Reading a minibinder interface on a fungal transcription regulator

The target is a general negative regulator of transcription subunit 3 like protein from leotiomyceta, possibly just one domain of it. The site lies along neighboring helices and a proline-rich stretch, mixing hydrophobic and acidic side chains.

Target sequence: MAARKLQQEVEKCFKKVAEGVAEFEAIYEKIEQSNNLSQKEKLEDNLKREIKKLQRMRDQIKTWAASNDIKDKGPLLEHRKLIETVRHTHNDTFIPTPAQQDGPPFGVCVLLPCPLTNTKKK

Starting minibinder, 66 residues: PSIVEMIVDMLEREVNEVLSSGGSSEVRRMYLRLVLRMLLRRLRRRGPPGYERAIRRIRRLLRRLQ

Computed backbone of the complex, before any changes:
Amino acid sequence: MAARKLQQEVEKCFKKVAEGVAEFEAIYEKIEQSNNLSQKEKLEDNLKREIKKLQRMRDQIKTWAASNDIKDKGPLLEHRKLIETVRHTHNDTFIPTPAQQDGPPFGVCVLLPCPLTNTKKK
Amino acid sequence: PSIVEMIVDMLEREVNEVLSSGGSSEVRRMYLRLVLRMLLRRLRRRGPPGYERAIRRIRRLLRRLQ
């Protein structure tokens, strides 16, 4: 049986997710601070590459979540949600929607208590 | 007493819970940072009237999550 090895692969993936999200945040900050259009384009290319890496890990996480080999799906769903939030942050910043500021307040589905915080009962 | 302040209240509770858990759940910290940054950006784009307090609160929360 390879249960310990599977757990190690999952934990390695989670570490890579955290690293990718941290890199996304760093690049995102540089774009917001830049006044140079050419620099912003290069940084956005880097940002897209980081998002693609994260998407590949999200795909692996989806496979594990559908598998019977992992019983505790909670951490898988948490990391998937994190990656999806990176996509939402990118889309919100770089997809022009000038008339969309009056829509649902600040992406209610993103700001609602996510499964990450509902492990405790009131 | 705006919708924005209510959202910040909810996020502050989640930040407090994450920090009181002794720094476990790195994922929850990263998630909260992304959400807070997105909210901060939207408030700054809409302009200052009525959002200055929320902006200060969000910046404080982000500092706590570093």

The binder meets this site mainly through its second helix, which holds the replaced positions from 26 onward; the earlier ones are in its first helix. Each design alters the current lead, initially the starting binder, and is compared with it. All structures and binding effects here come from computation rather than experiment.

What does M38H/L43R do, given that binder M38 rests against target H88 and D92, while L43 has no steady partner?

Result: The pair is predicted to be very harmful, and no reliable pose emerges. Histidine may fit poorly where flexible methionine sat, but either replacement could be responsible.

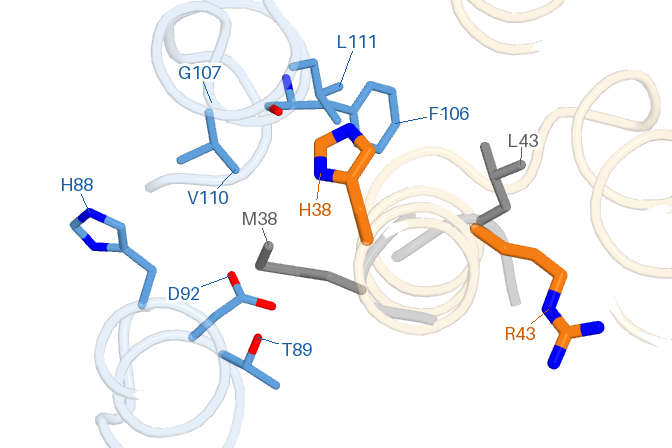
M38H/L43R near target H88 and D92, with old side chains gray, new ones orange and target residues blue. In every panel, a dashed line is a polar contact in that particular model; the discussion ignores those that don't recur across predictions.

How does Y31W/L34H fare? Binder Y31 touches target K81, T85 and L116 and hydrogen-bonds to the V110 backbone; L34 meets target F24, T85 and V86.

Result: Predicted affinity is much lower, with the binder's placement uncertain. Bulky tryptophan may crowd the interface, or polar histidine may suit the hydrophobic patch poorly.

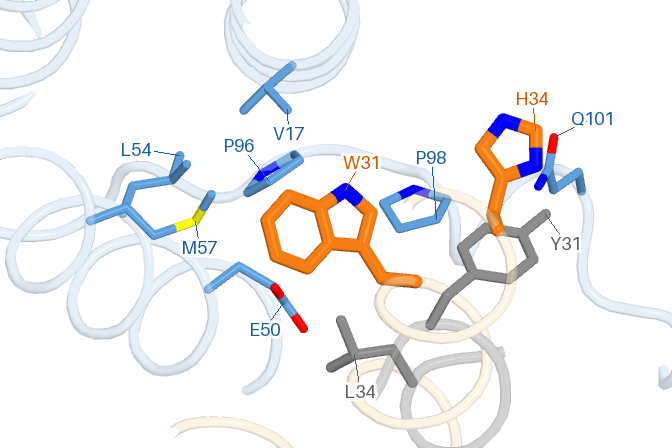
Y31W/L34H with target V17, L54, M57 and P96.

What follows from R42Q, where the binder's arginine lies against target F106 and forms a salt bridge with D92?

Result: The design is predicted to bind worse. The pose shifts, Q42 only grazes target D92 and L112, and binder R41 leaves target T93. Neutral glutamine cannot keep the salt bridge, which seems to matter in this setting.

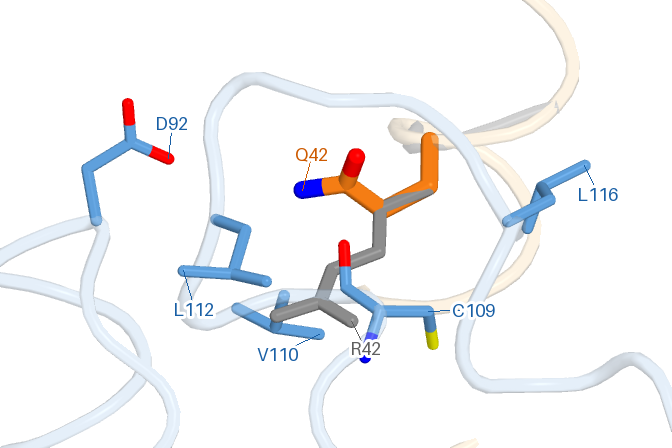
R42Q near target D92 and L112, with the old binder overlaid on the new pose.

What about E26N/L34K? Binder E26 just brushes target A18, and L34 sits against target F24, T85 and V86.

Result: This design is far inferior by the score and has no dependable pose. Burying a charged lysine in leucine's place is a plausible cause, though untested alone.

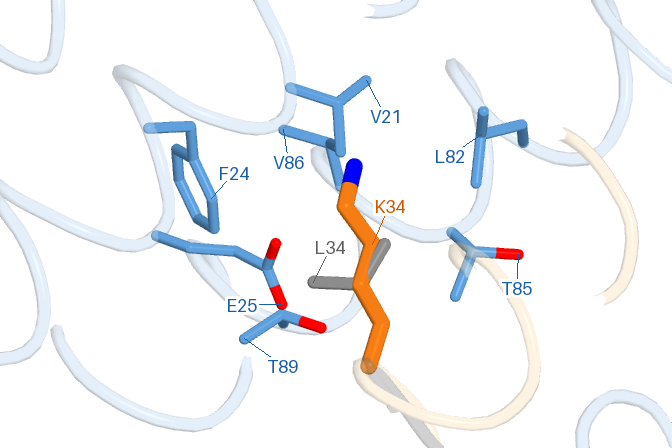
L34K near target F24, T85 and V86.

Binder R37 lies against target E29 and pairs with its charge. What does R37Y do?

Result: It is predicted to be harmful. Tyrosine still touches target E29 but forms no salt bridge, suggesting that the charge matters beyond simple contact.

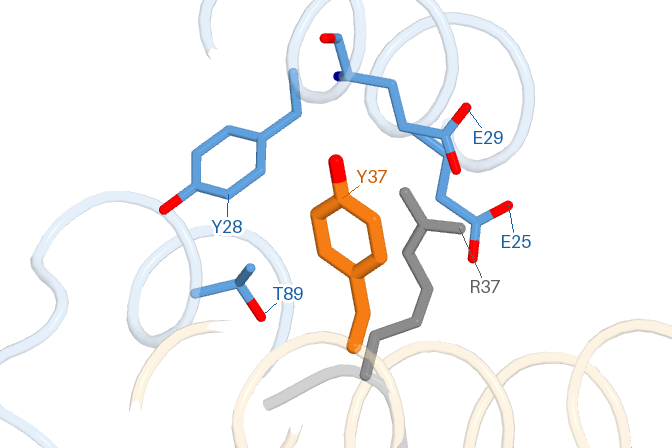
R37Y near target Y28 and E29.

How does R42E/L43Y compare, when binder R42 engages target D92 and F106, and L43 has no lasting contact?

Result: It is predicted to destabilize the complex greatly, leaving no trustworthy pose. Glutamate would probably repel target D92, although the tyrosine may contribute.

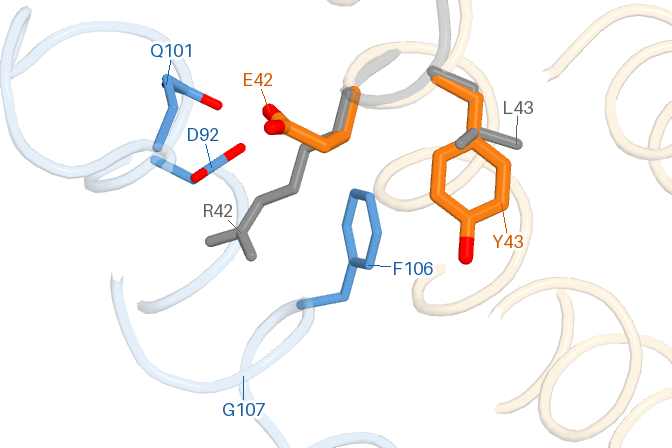
R42E/L43Y near target D92 and F106.

What happens with Y31I, which replaces the binder tyrosine touching target K81, T85, L116 and the V110 backbone?

Result: Predicted affinity is higher, and this becomes the current lead. I31 nestles against target K81 and L82. Binder V35 gains target V108 and binder R46 forms a salt bridge with target D102, while binder M30 loses target A22. A compact hydrophobic side chain apparently fits well enough to outweigh the lost hydrogen bond.

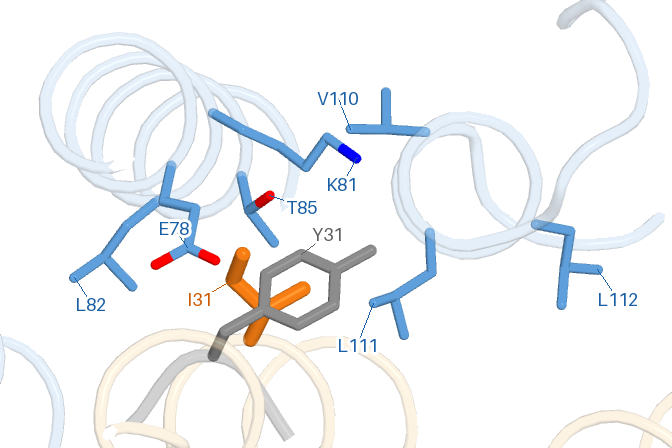
Y31I near target K81, L82 and T85.

Binder V27 fits against target E78, H79 and L82. How does V27W fare?

Result: The design is predicted to bind far worse and cannot be placed reliably. Tryptophan is probably too large for the space valine fills.

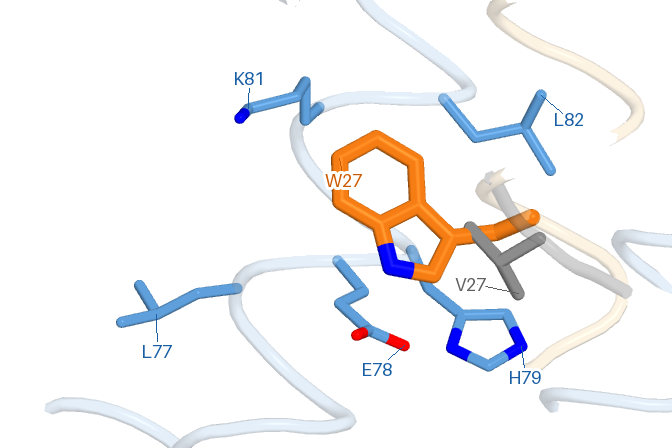
V27W near target E78, H79 and L82.

What is the effect of I3L/R37E? Binder I3 has no steady partner, and R37 forms a salt bridge with target E29.

Result: Predicted affinity is sharply lower, with no convincing pose. The charge reversal is the likelier cause, since it would set glutamate against glutamate.

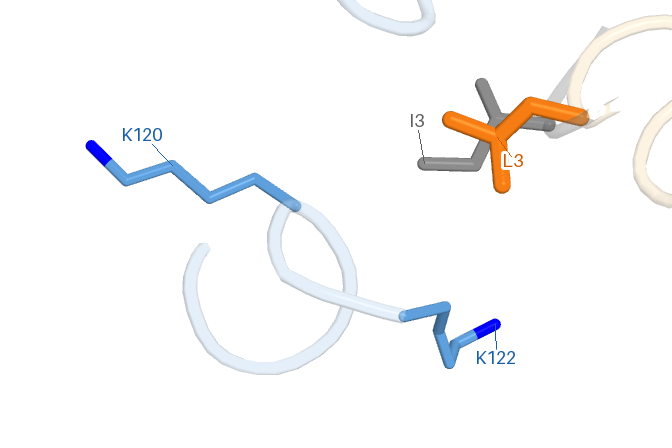
I3L near target K120 and K122.

What does L34K/R37H do, with binder L34 against target F24, E25, T85 and V86, and R37 paired with target E29?

Result: It is predicted to be severely harmful, and the pose is unresolved. Lysine brings charge to a hydrophobic patch, while shorter, mostly neutral histidine is unlikely to keep the salt bridge. Either could explain the drop.

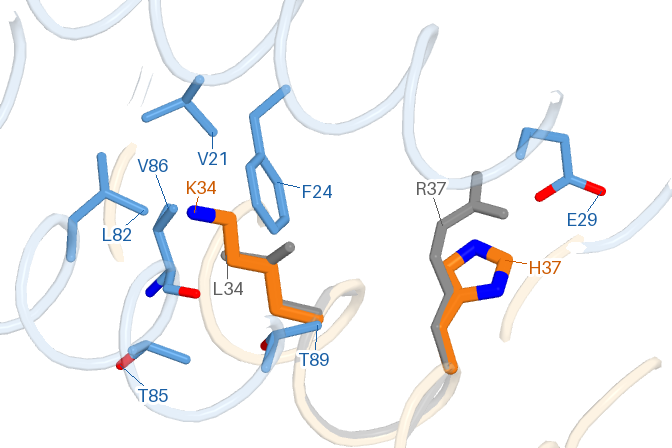
L34K/R37H near target F24, E29 and V86.

How about I7L/R28M, where binder I7 touches target P104 and R28 only skims target E78?

Result: By the score it is greatly inferior, with no reliable placement. Such sparse contacts do not explain so large an effect.

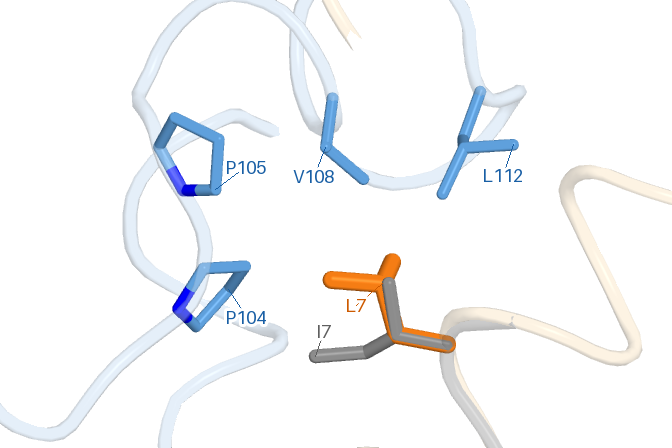
I7L near target P104 and P105.

Binder I31 contacts target K81 and L82, and R41 contacts target E32 and T93. What comes of I31N/R41Y?

Result: The pair is predicted to destabilize the complex strongly. N31 keeps target L82 and hydrogen-bonds to T85, and Y41 touches target Y28, E32 and T93, but binder R46 loses its salt bridge with target D102. The new contacts may not repay the lost hydrophobic surface and charge.

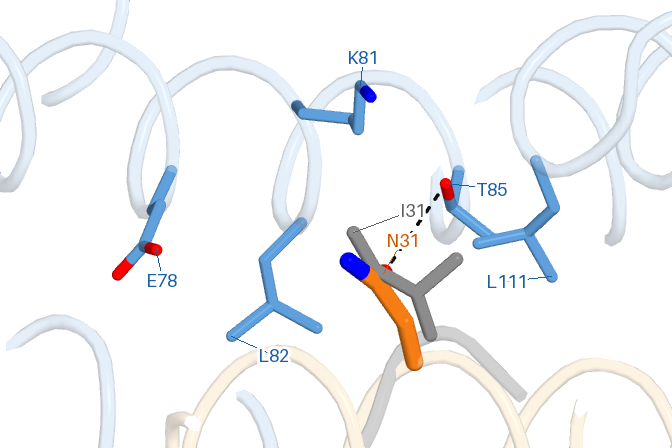
I31N near target K81, L82 and T85.

What does M6L/L32R do, when neither binder residue steadily touches the target?

Result: Predicted affinity is far lower, and no credible pose appears. Contacts offer no explanation; the binder's own fold might be disturbed.

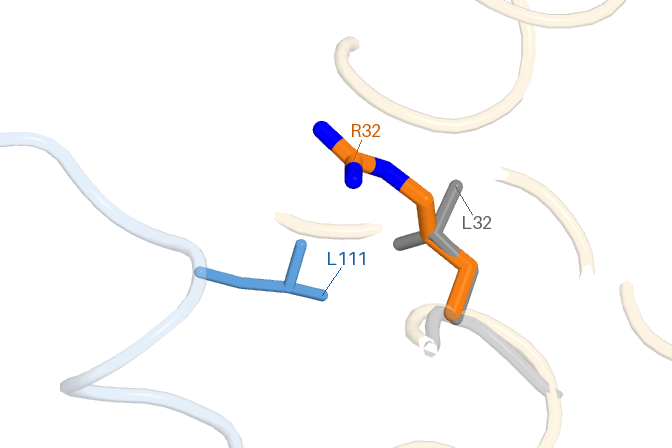
L32R near target L111.

How does V27A/L34I compare? Binder V27 meets target E78, H79 and L82; L34 meets target F24, E25, T85 and V86.

Result: It is predicted to bind worse. A27 no longer reaches target L82, I34 trades target F24 and V86 for T89, and binder R46 loses target D102. Both replacements are hydrophobic, so size and shape probably matter too.

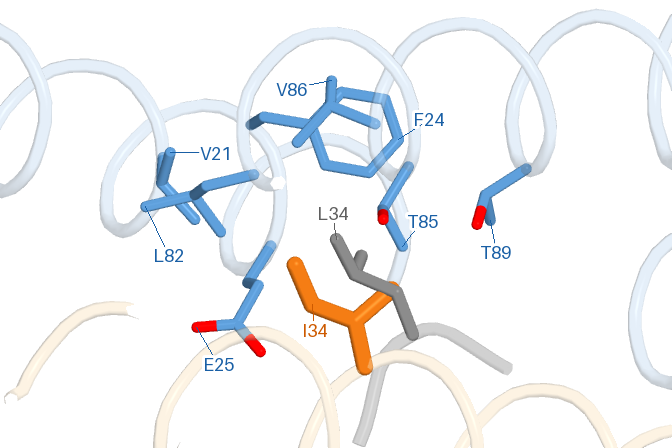
L34I near target F24, V86 and T89.

What about E14V/R41H, given that binder E14 grazes target L112 and R41 lies against target E32 and T93?

Result: The pair is predicted to be helpful and joins Y31I in the current lead. V14 has no steady partner, while H41 hydrogen-bonds to target E32 and retains T93. Binder R33 also settles against target E25. The hydrogen bond may help, but neither replacement is tested alone.

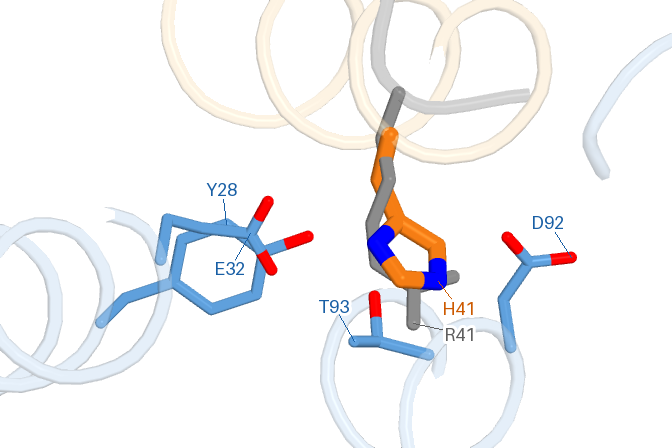
R41H near target E32 and T93.

What follows from H41R/R46A? Binder H41 hydrogen-bonds to target E32 and touches T93, while R46 brushes target Q101.

Result: Predicted affinity is lower. R41 touches both partners and forms a salt bridge with target E32, while A46 has no steady contact. Binder R33 and R37 lose packing against target E25 and Y28, respectively, and binder R42 loses a hydrogen bond to the target G103 backbone. These losses may outweigh the new bridge.

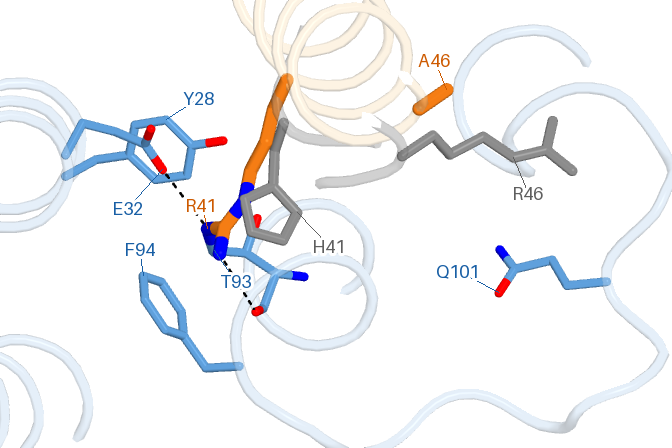
H41R/R46A near target E32, T93 and Q101.

How does M38L/R42Q fare? Binder M38 touches target T89, D92 and P105; R42 forms a salt bridge with target D92, hydrogen-bonds to the G103 backbone and touches P105.

Result: It is superior by the score and becomes the current lead. L38 keeps target T89 and D92, and Q42 keeps only P105. Binder M10, L11 and I31 gain target C109, L112 and P113, respectively, while binder I7 loses target P104 and I31 loses target L111. The added hydrophobic packing may compensate for the salt bridge. R42Q alone was predicted to be harmful in the starting binder, so its effect may depend on its neighbors, or M38L may outweigh it.

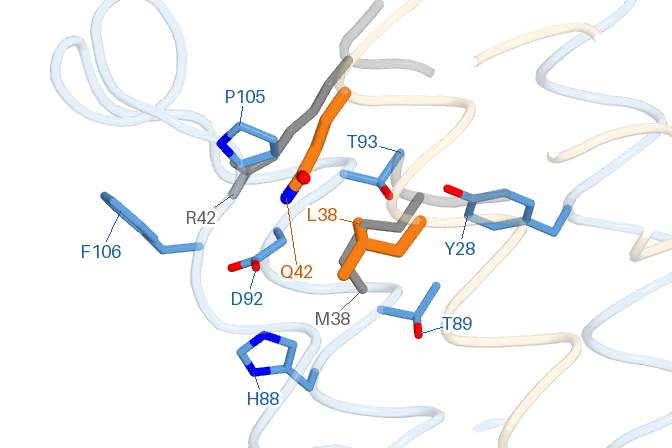
M38L/R42Q near target T89, D92 and P105.

The best design overall carries E14V/Y31I/M38L/R41H/R42Q. It is predicted to bind far better than the start, and its interface is modelled with confidence.

Final sequence: PSIVEMIVDMLERVVNEVLSSGGSSEVRRMILRLVLRLLLHQLRRRGPPGYERAIRRIRRLLRRLQ

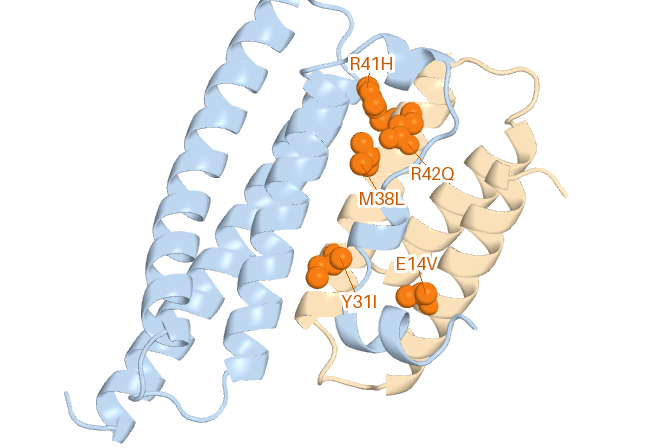
The final complex, with the target pale blue, the binder pale orange and side chains differing from the start as orange spheres.

The predictions favor a closely fitted hydrophobic core on the binder's second helix: valine at 27 against target E78, H79 and L82, isoleucine at 31 against target K81, L82 and P113, and leucine at 34 against target F24, T85 and V86. Binder M30 and V35 extend this core, and M10 and L11 cover target L112, although these four are never varied.

Toward the acidic edge, the predictions favor binder R37 paired with target E29, beside the R33 salt bridge to target E25. Binder H41 hydrogen-bonds to target E32, L38 covers target T89 and D92, and Q42 and R46 meet the target loop around P105. The evidence for these last four positions is tied to accompanying replacements.

The predictions argue against tryptophan at binder position 27 and against losing the positive charge at 37. Less directly, they discourage polar residues at 31 or 34 and acidic ones facing target E29 or D92. Even positions with little target contact cannot be assumed free to change.